# Substitutions in an antibody Fv against a RelE family toxin

The target is a type II toxin-antitoxin system RelE family toxin from *Rhodoluna limnophila*.

Target sequence: MPQYTVEYRASAQRALLTELPLKIALAAEAFINGPLRENPQRVGKKLGKEFSRLWSARLATYRIIYEIREEQIVIVVVDVRHRAHVYAARRITG

Starting Fv, numbered sequentially along each chain: VH: QVQLKESGPGLVAPSQSLSITCTVSGLSLENLVINWVRQPPGKGLEWLGMILEDGYTSYNSTLKSRLSISKDNSKSQIFLKMNSLQTIDDARYYCVRLVLFGTFRLYWGQGTLVTVSA VL: QAVVTQESALTTSPGETVTLTCRSSTGAVAGGYIANWVQEKPDHLFTGLIGALGKRNPGVPARFSGSLIGDKAALTITGAQTEDEAIYFCALISQGSAVFGGGTKLTVL

Folding the sequences together gives this model.
């Protein structure tokens, strides 16, 4: 079974290191390194519209926004943001 | 394998500026979070600041006015500048990689010794 | 600014279990900080041991474990070895900054 490596874009780095409540940042990292990494398609759902390459997984009132690069077996975590802001264009592009 | 190597001037006169370079090999800077840390002789460790992938920086609040961290992705280098050095700034300076993947783990360079000689 | 306090020195014997602690002046480590542990050996060789949530860095022996006990972070060495004689620092990371403790000198006799 392939085991994904994880990369973090600048928005995700800022969220996890400087912006999120610590409890959420730790929970997000545990989820990213566990369930998300093991089966990124199962634990999340594709976003729609102009964000169709991106996925969203739930973590309490927050969402982990990510891209799956299947050829490289890499998950790219783009952002961790409050569920109210999942479709906000700022900070998630691509 | 990712390696971090610091290089600096060795000796610096009081009141002058310090520049230290961290050269990263084995990986591009694209996803790296780099911290600067120093250890004065016979003392503990002091965190100086960090730089994120996009150039965002955060600094030790007590040293912030004298510090600047920057990077050059094309050369795989991260830079620490510190102004107005005094003998209290004698230390071994380290670049330290923070790996978010795998739960915020730290990987250390070998450090470079800086002495502020009167 | 937080002051991070560690025991200045501890002595143990090969095969014994020893626990080093790390405390913040501003509050409990749990819920306030990410705790990391780092080992310093001669000459100025620093090796990351434990990351967040008690996770060992790759290659770190299983006898090292990290945990949260009460208001402190803890590094436990279960079955200490003579090569574990070193200085151990904790780093408490929060909100884009970090503070190191003063270090614990562990002697293994």
């Amino acid at each position: 079974m392939p085991q994904y490596t994880v990369e973090y874009r600048a928005s995700a780095q800022r969220a996890l290191l400087t912006e999120l409540p610590l409890k959420i940042a730790l929970a997000a990292e545990a989820f990213i390194n566990g369930p998300l990494r093991e089966n990124p398609q199962r634990v999340g759902k594709k976003l729609g519209k102009e964000f169709s390459r991106l996925w969203s997984a739930r973590l309490a009132t927050y969402r982990i926004i990510y891209e799956i690069r299947e050829e490289q077996i890499v998950i790219v975590v783009v952002d961790v943001r409050h569920r109210a802001h999942v479709y906000a264009a700022r900070r998630i592009t691509g | 394998q990712v390696q971090l190597k610091e290089s600096g001037p060795g000796l610096v006169a009081p009141s002058q500026s310090l520049s230290i370079t961290c050269t990263v090999s084995g990986l591009s800077l694209e996803n790296l979070v780099i911290n600067w840390v120093r250890q004065p002789p016979g003392k503990g460790l002091e965190w100086l600041g960090m730089i994120l992938e996009d150039g965002y920086t955060s600094y030790n609040s007590t040293l912030k006015s004298r510090l600047s961290i920057s990077k050059d992705n094309s050369k795989s280098q991260i830079f620490l500048k510190m102004n107005s050095l005094q003998t209290i700034d004698d230390a071994r300076y380290y670049c330290v990689r923070l790996v978010l993947f795998g739960t915020f783990r730290l990987y250390w360079g070998q450090g470079t010794l800086v002495t502020v000689s009167a | 600014q937080a002051v991070v306090t560690q025991e200045s020195a501890l002595t143990t014997s090969p095969g014994e279990t020893v626990t080093l602690t790390c405390r913040s002046s501003t509050g409990a480590v749990a819920g306030g900080y990410i705790a990391n542990w780092v080992q310093e050996k001669p000459d100025h060789l620093f090796t990351g041991l434990i990351g967040a949530l008690g996770k060992r860095n790759p290659g770190v022996p299983a006898r090292f474990s990290g945990s949260l006990i009460g208001d402190k972070a803890a590094l436990t060495i279960t079955g200490a070895q003579t090569e574990d004689e070193a200085i151990y620092f904790c780093a408490l990371i929060s909100q884009g900054s970090a503070v190191f403790g003063g270090g614990t000198k562990l002697t293994v006799l």

All structures and outcomes here come from computed predictions, not measurements.

## Step 1

Heavy Phe104Tyr + light Leu53Phe performs about as well in silico as the starting design, which remains the reference. In CDR-H3, tyrosine keeps the packing against target Leu17 and Glu29 and adds a hydrogen bond to Glu29. The CDR-L2 phenylalanine still meets target Leu26. Packing lost elsewhere may offset the new bond.

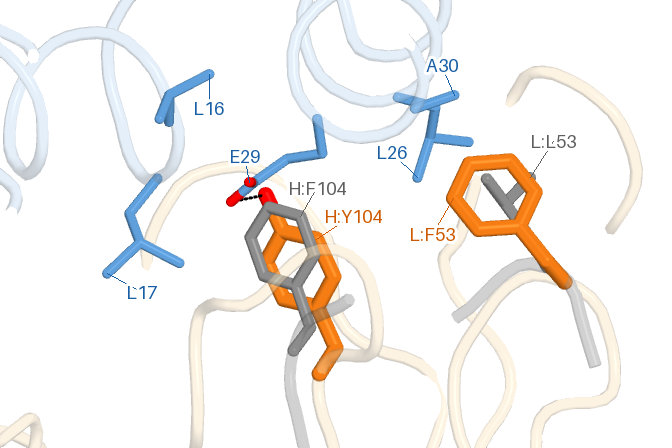
Heavy Phe104Tyr + light Leu53Phe near target Leu17, Leu26 and Glu29, with old side chains gray, new ones orange and target residues blue. The close-ups each come from a single predicted structure, whose polar contacts are dashed; some don't hold up in repeat predictions, and the text doesn't count them.

## Step 2

Heavy Gly102Asn + heavy Thr103Gly is predicted to strengthen binding and becomes the reference. Both CDR-H3 positions keep their backbone hydrogen bonds to target Glu29. The asparagine amide also hydrogen-bonds to target Asn33 and rests against it, plausibly outweighing the loss of threonine's packing on Glu29.

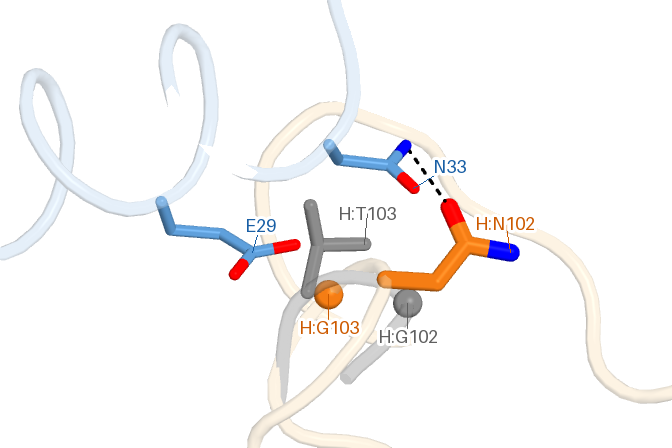
Heavy Gly102Asn + heavy Thr103Gly beside target Glu29 and Asn33.

## Step 3

Heavy Val33Tyr + heavy Glu53Tyr greatly underperforms the reference in silico and is discarded. In CDR-H1, Tyr33 retains target Gln13 but loses Leu17. In CDR-H2, Tyr53 gives up hydrogen bonds to target Gln13 and the Ala10 backbone. One or both rings may be too bulky here.

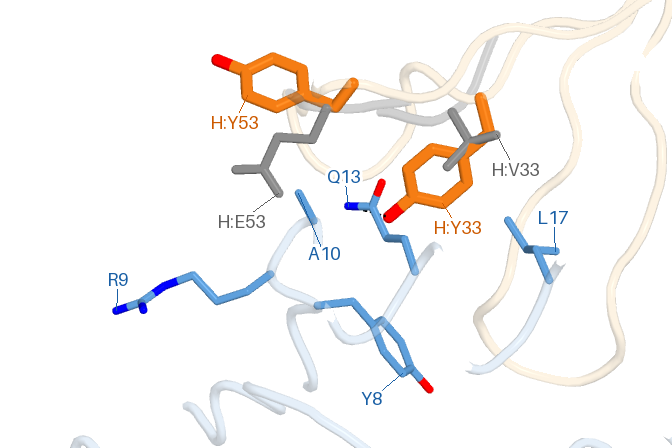
Heavy Val33Tyr + heavy Glu53Tyr near target Ala10, Gln13 and Leu17.

## Step 4

With heavy Asp54Thr + light Gly31Leu, binding is predicted to weaken sharply, so the reference stands. Threonine in CDR-H2 still touches target Ala10 but, being neutral, cannot keep aspartate's salt bridge to target Arg14. That loss is the likelier cause, since the CDR-L1 position only grazes the target before and after.

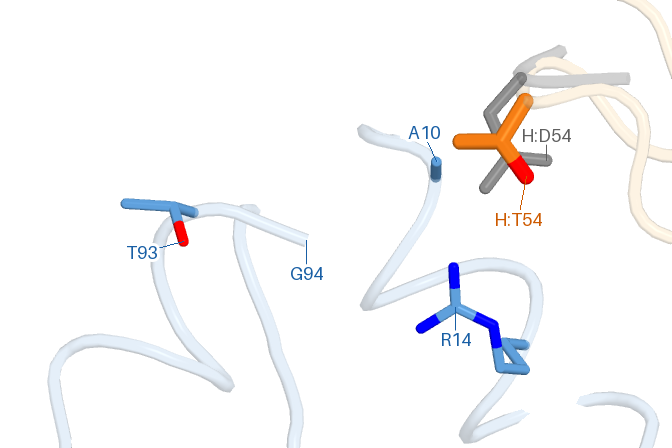
Heavy Asp54Thr beside target Ala10 and Arg14.

## Step 5

Heavy Glu53Leu + heavy Leu100Phe is predicted to impair binding and is dropped. Heavy Leu53 keeps the backbone hydrogen bond to target Gln13, but its nonpolar side chain cannot bond to Ala10. In CDR-H3, Phe100 holds target Tyr8, Gln13 and Leu17 while losing Leu16, suggesting that branched leucine fits better.

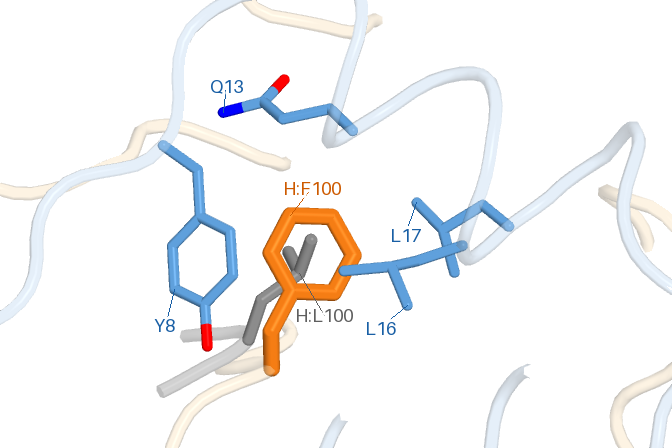
Heavy Leu100Phe among target Tyr8, Gln13, Leu16 and Leu17.

## Step 6

Heavy Phe104Lys + light Ile34Thr underperforms by a wide margin in silico and is not kept. The variant cannot be placed reliably, so its contacts are unknown. In the reference, heavy Phe104 lies against target Leu16, Leu17 and Glu29, while Ile34 in CDR-L1 covers target Leu22 and Leu26. Polar replacements probably suit these leucines poorly.

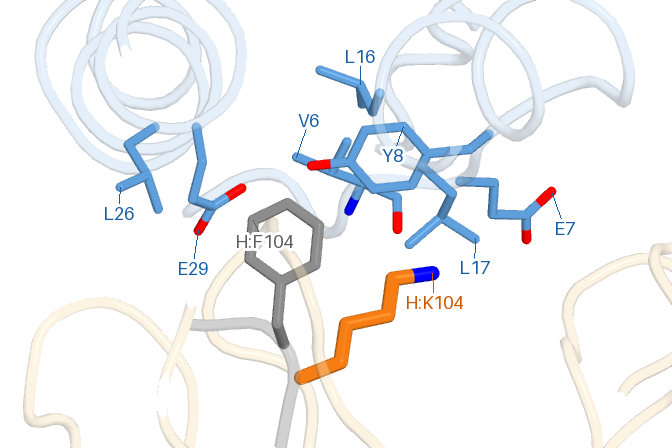
Heavy Phe104Lys, laid onto the reference pose, near target Leu16, Leu17 and Glu29.

## Step 7

Heavy Leu52Glu + light Gln95Asn is predicted to weaken binding greatly, leaving the reference unchanged. Glutamate in CDR-H2 gains a salt bridge to target Arg14 but sacrifices leucine's packing against Gln13 and Arg14, and heavy Glu53 loses its bond to target Ala10. The CDR-L3 position stays peripheral. Nonpolar packing may matter more than charge at heavy 52.

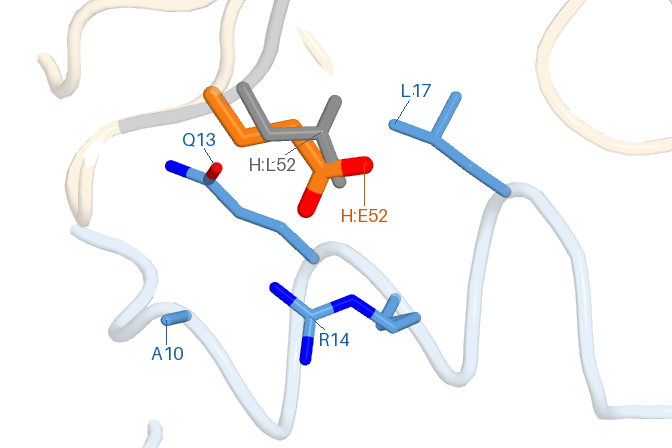
Heavy Leu52Glu beside target Gln13 and Arg14.

## Step 8

Heavy Leu100Tyr + light Gly32Leu strongly underperforms in silico and is set aside. Tyrosine keeps leucine's partners, and the CDR-L1 position still only brushes target Leu22. Elsewhere, however, the heavy loops lose packing against target Val6 and Glu7 and the hydrogen bond to Ala10. The added bulk may shift the interface.

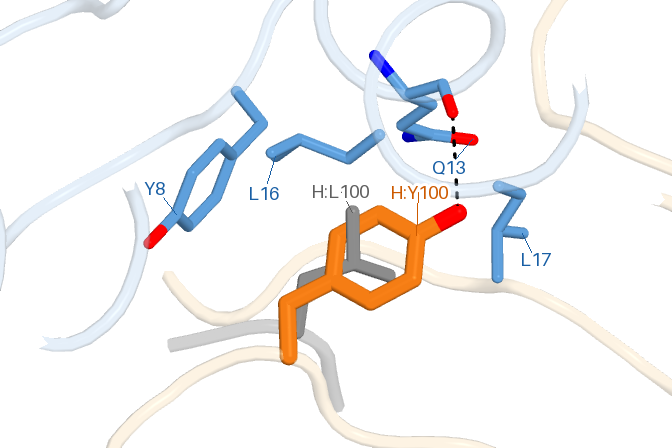
Heavy Leu100Tyr among target Tyr8, Gln13, Leu16 and Leu17.

## Step 9

Pairing heavy Leu52Tyr + light Tyr33Ile is predicted to impair binding, and the reference holds. Heavy Tyr52 adds packing against target Leu17 and a hydrogen bond to Thr18. In CDR-L1, Ile33 settles against target Leu22 and Leu26, where tyrosine hardly made contact. These apparent gains do not explain the result.

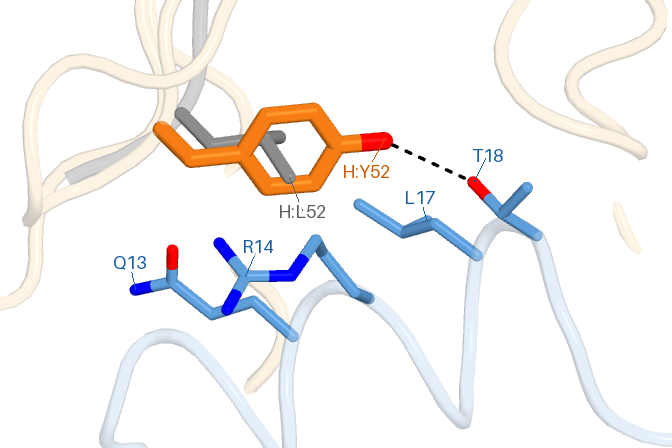
Heavy Leu52Tyr near target Gln13, Arg14, Leu17 and Thr18.

## Step 10

In silico, heavy Asn102Thr + light Gln95Phe underperforms the reference and is dropped. Threonine still touches target Asn33, but the hydrogen bonds to Asn33 and Glu29 disappear. Light Phe95 gains packing against target Leu22, apparently too little to compensate.

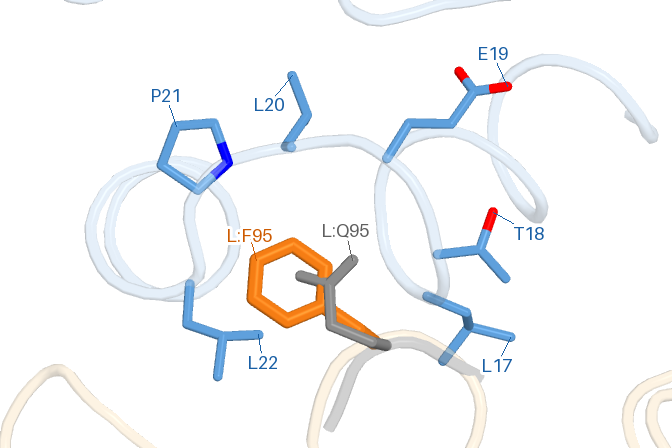
Light Gln95Phe near target Leu17, Thr18, Leu20 and Leu22.

## Step 11

Heavy Asp54Leu + heavy Asn102Arg is predicted to weaken binding and is not adopted. Leucine removes the salt bridge to target Arg14. Arginine loses the hydrogen bond to target Asn33 and brings a positive charge close to target Arg37, inviting repulsion. Either substitution could account for the decline.

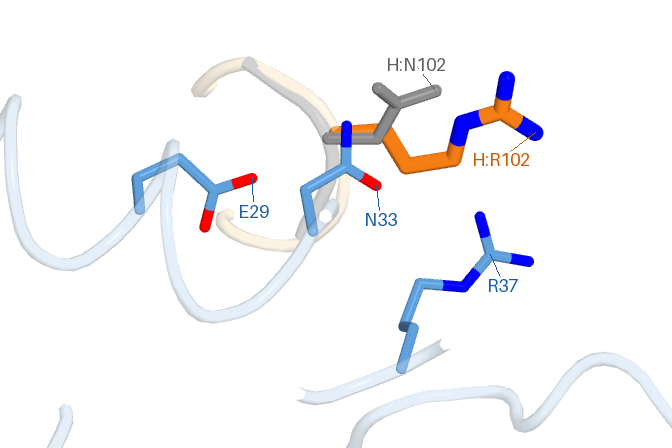
Heavy Asn102Arg beside target Glu29, Asn33 and Arg37.

## Step 12

Heavy Asp54Phe + light Tyr33Glu underperforms severely in silico, so the reference stays. Phenylalanine keeps contact with target Ala10, but the Arg14 salt bridge is again missing, a likely contributor. Light Glu33 merely skims target Leu26. Heavy Glu53 also loses its bond to target Ala10, and heavy Leu100 leaves target Leu16.

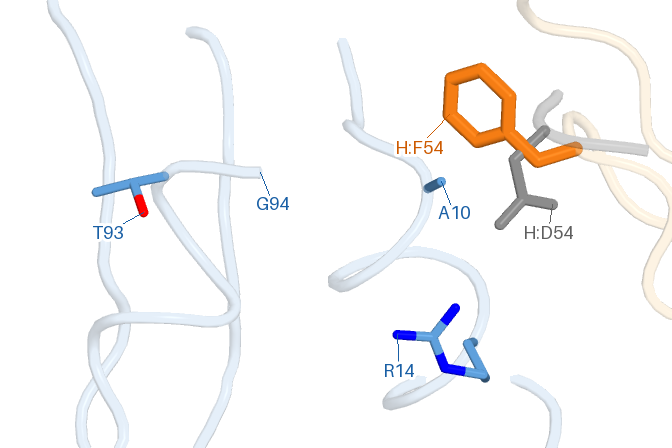
Heavy Asp54Phe beside target Ala10 and Arg14.

## Step 13

Heavy Phe101Ser + light Ala28Pro leaves predicted binding about the same and is not carried forward. Serine in CDR-H3 gives up the ring's packing against target Val6, Asn33 and Arg37, while the CDR-L1 position has no stable contact in either form. An aromatic ring at heavy 101 therefore seems dispensable.

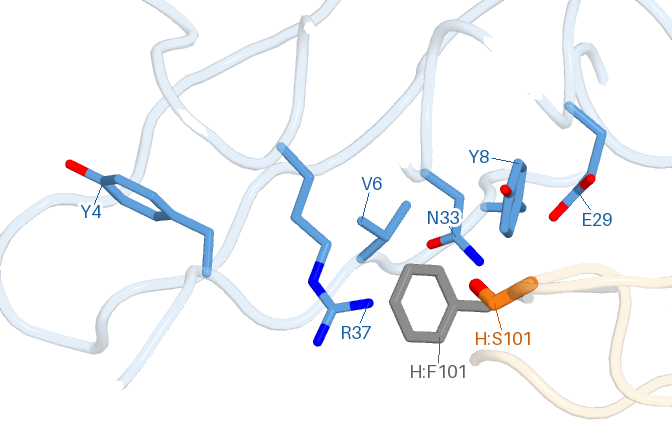
Heavy Phe101Ser near target Val6, Asn33 and Arg37.

## Step 14

Light Ala52Lys + light Leu53Thr roughly matches the reference in silico and does not replace it. In CDR-L2, lysine reaches target Leu26 and forms a salt bridge with Glu29. Threonine loses leucine's contact with target Ala30, and heavy Asn102 loses its backbone bond to target Glu29. Gains and losses may cancel.

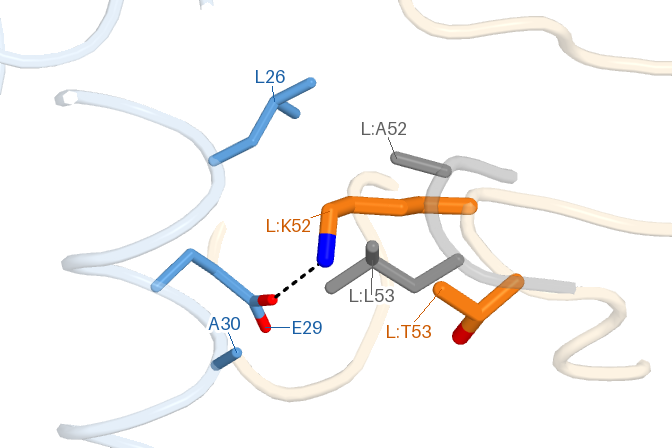
Light Ala52Lys + light Leu53Thr near target Leu26, Glu29 and Ala30.

## Step 15

Heavy Glu53Gly + light Leu53Arg outperforms the reference in silico and takes its place. Arginine is long enough to lie against target Ala30 while adding a salt bridge to Glu29. Glycine loses the bond to target Ala10 but keeps its backbone bond to Gln13, which gains another from heavy Glu30. The new charge pair, the reduced bulk or both may help.

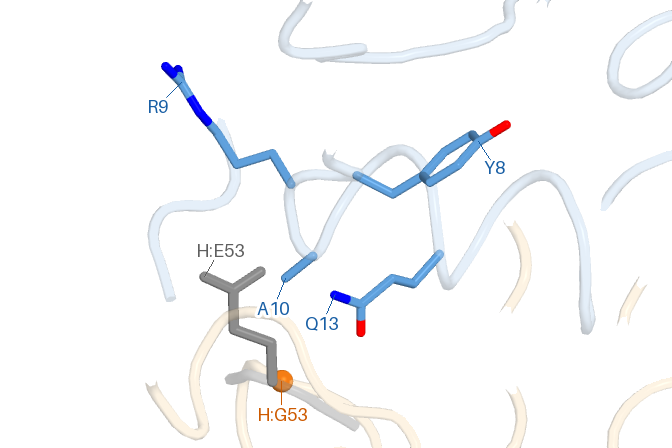
Heavy Glu53Gly beside target Ala10 and Gln13.

## Step 16

Heavy Leu52Phe + heavy Phe101Leu is predicted to improve binding and is kept. Heavy Phe52 extends the packing from target Gln13 and Arg14 to Leu17 and Thr18, with no hydroxyl to accommodate, unlike tyrosine. Heavy Leu101 retains target Val6 and Arg37 and adds Asn33. Broader packing probably helps, although neither substitution is tested alone.

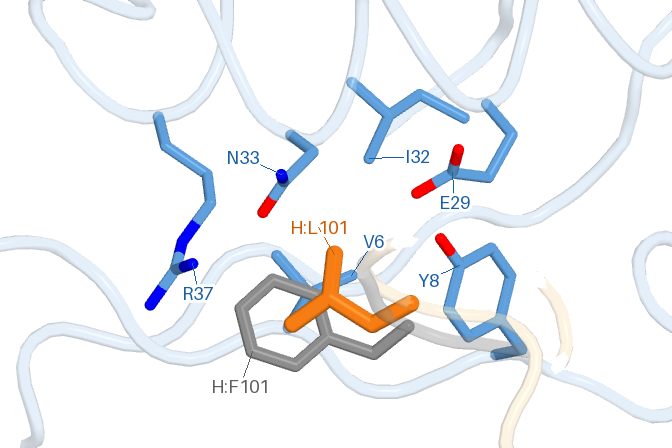
Heavy Phe101Leu near target Val6, Asn33 and Arg37.

## What the predictions favor

The best design far outperforms the start in silico. It carries heavy Leu52Phe + Glu53Gly + Phe101Leu + Gly102Asn + Thr103Gly and light Leu53Arg.

Final Fv: VH: QVQLKESGPGLVAPSQSLSITCTVSGLSLENLVINWVRQPPGKGLEWLGMIFGDGYTSYNSTLKSRLSISKDNSKSQIFLKMNSLQTIDDARYYCVRLVLLNGFRLYWGQGTLVTVSA VL: QAVVTQESALTTSPGETVTLTCRSSTGAVAGGYIANWVQEKPDHLFTGLIGARGKRNPGVPARFSGSLIGDKAALTITGAQTEDEAIYFCALISQGSAVFGGGTKLTVL

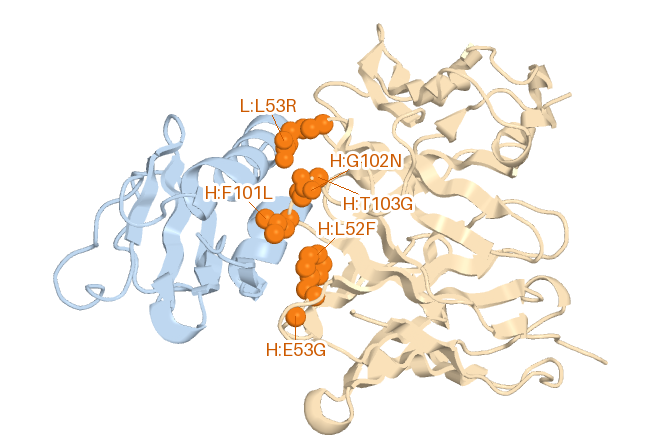
The final complex, with the target pale blue, the binder pale orange and side chains that differ from the start as orange spheres.

Because every step pairs two substitutions, preferences at single positions are inferences. The predictions favor nonpolar side chains over the target's helical leucines: heavy Val33, Phe52, Leu98, Leu100 and Phe104 around target Leu16 and Leu17, and light Ile34 against target Leu22.

Around this core, they favor matched polar partners: heavy Asp54 for target Arg14, heavy Asn102 for target Asn33, and light Arg53 for target Glu29. Glycine suffices at heavy 53 and 103, where the backbone bonds to target Gln13 and Glu29, respectively. Heavy 101 is tolerant, with leucine in the best design.

The predictions disfavor removing the charge at heavy 54, introducing charge at heavy 52 or 104, placing arginine at heavy 102 beside target Arg37, and adding aromatic bulk at heavy 33, 53 or 100. Extra contacts alone do not guarantee better predicted binding.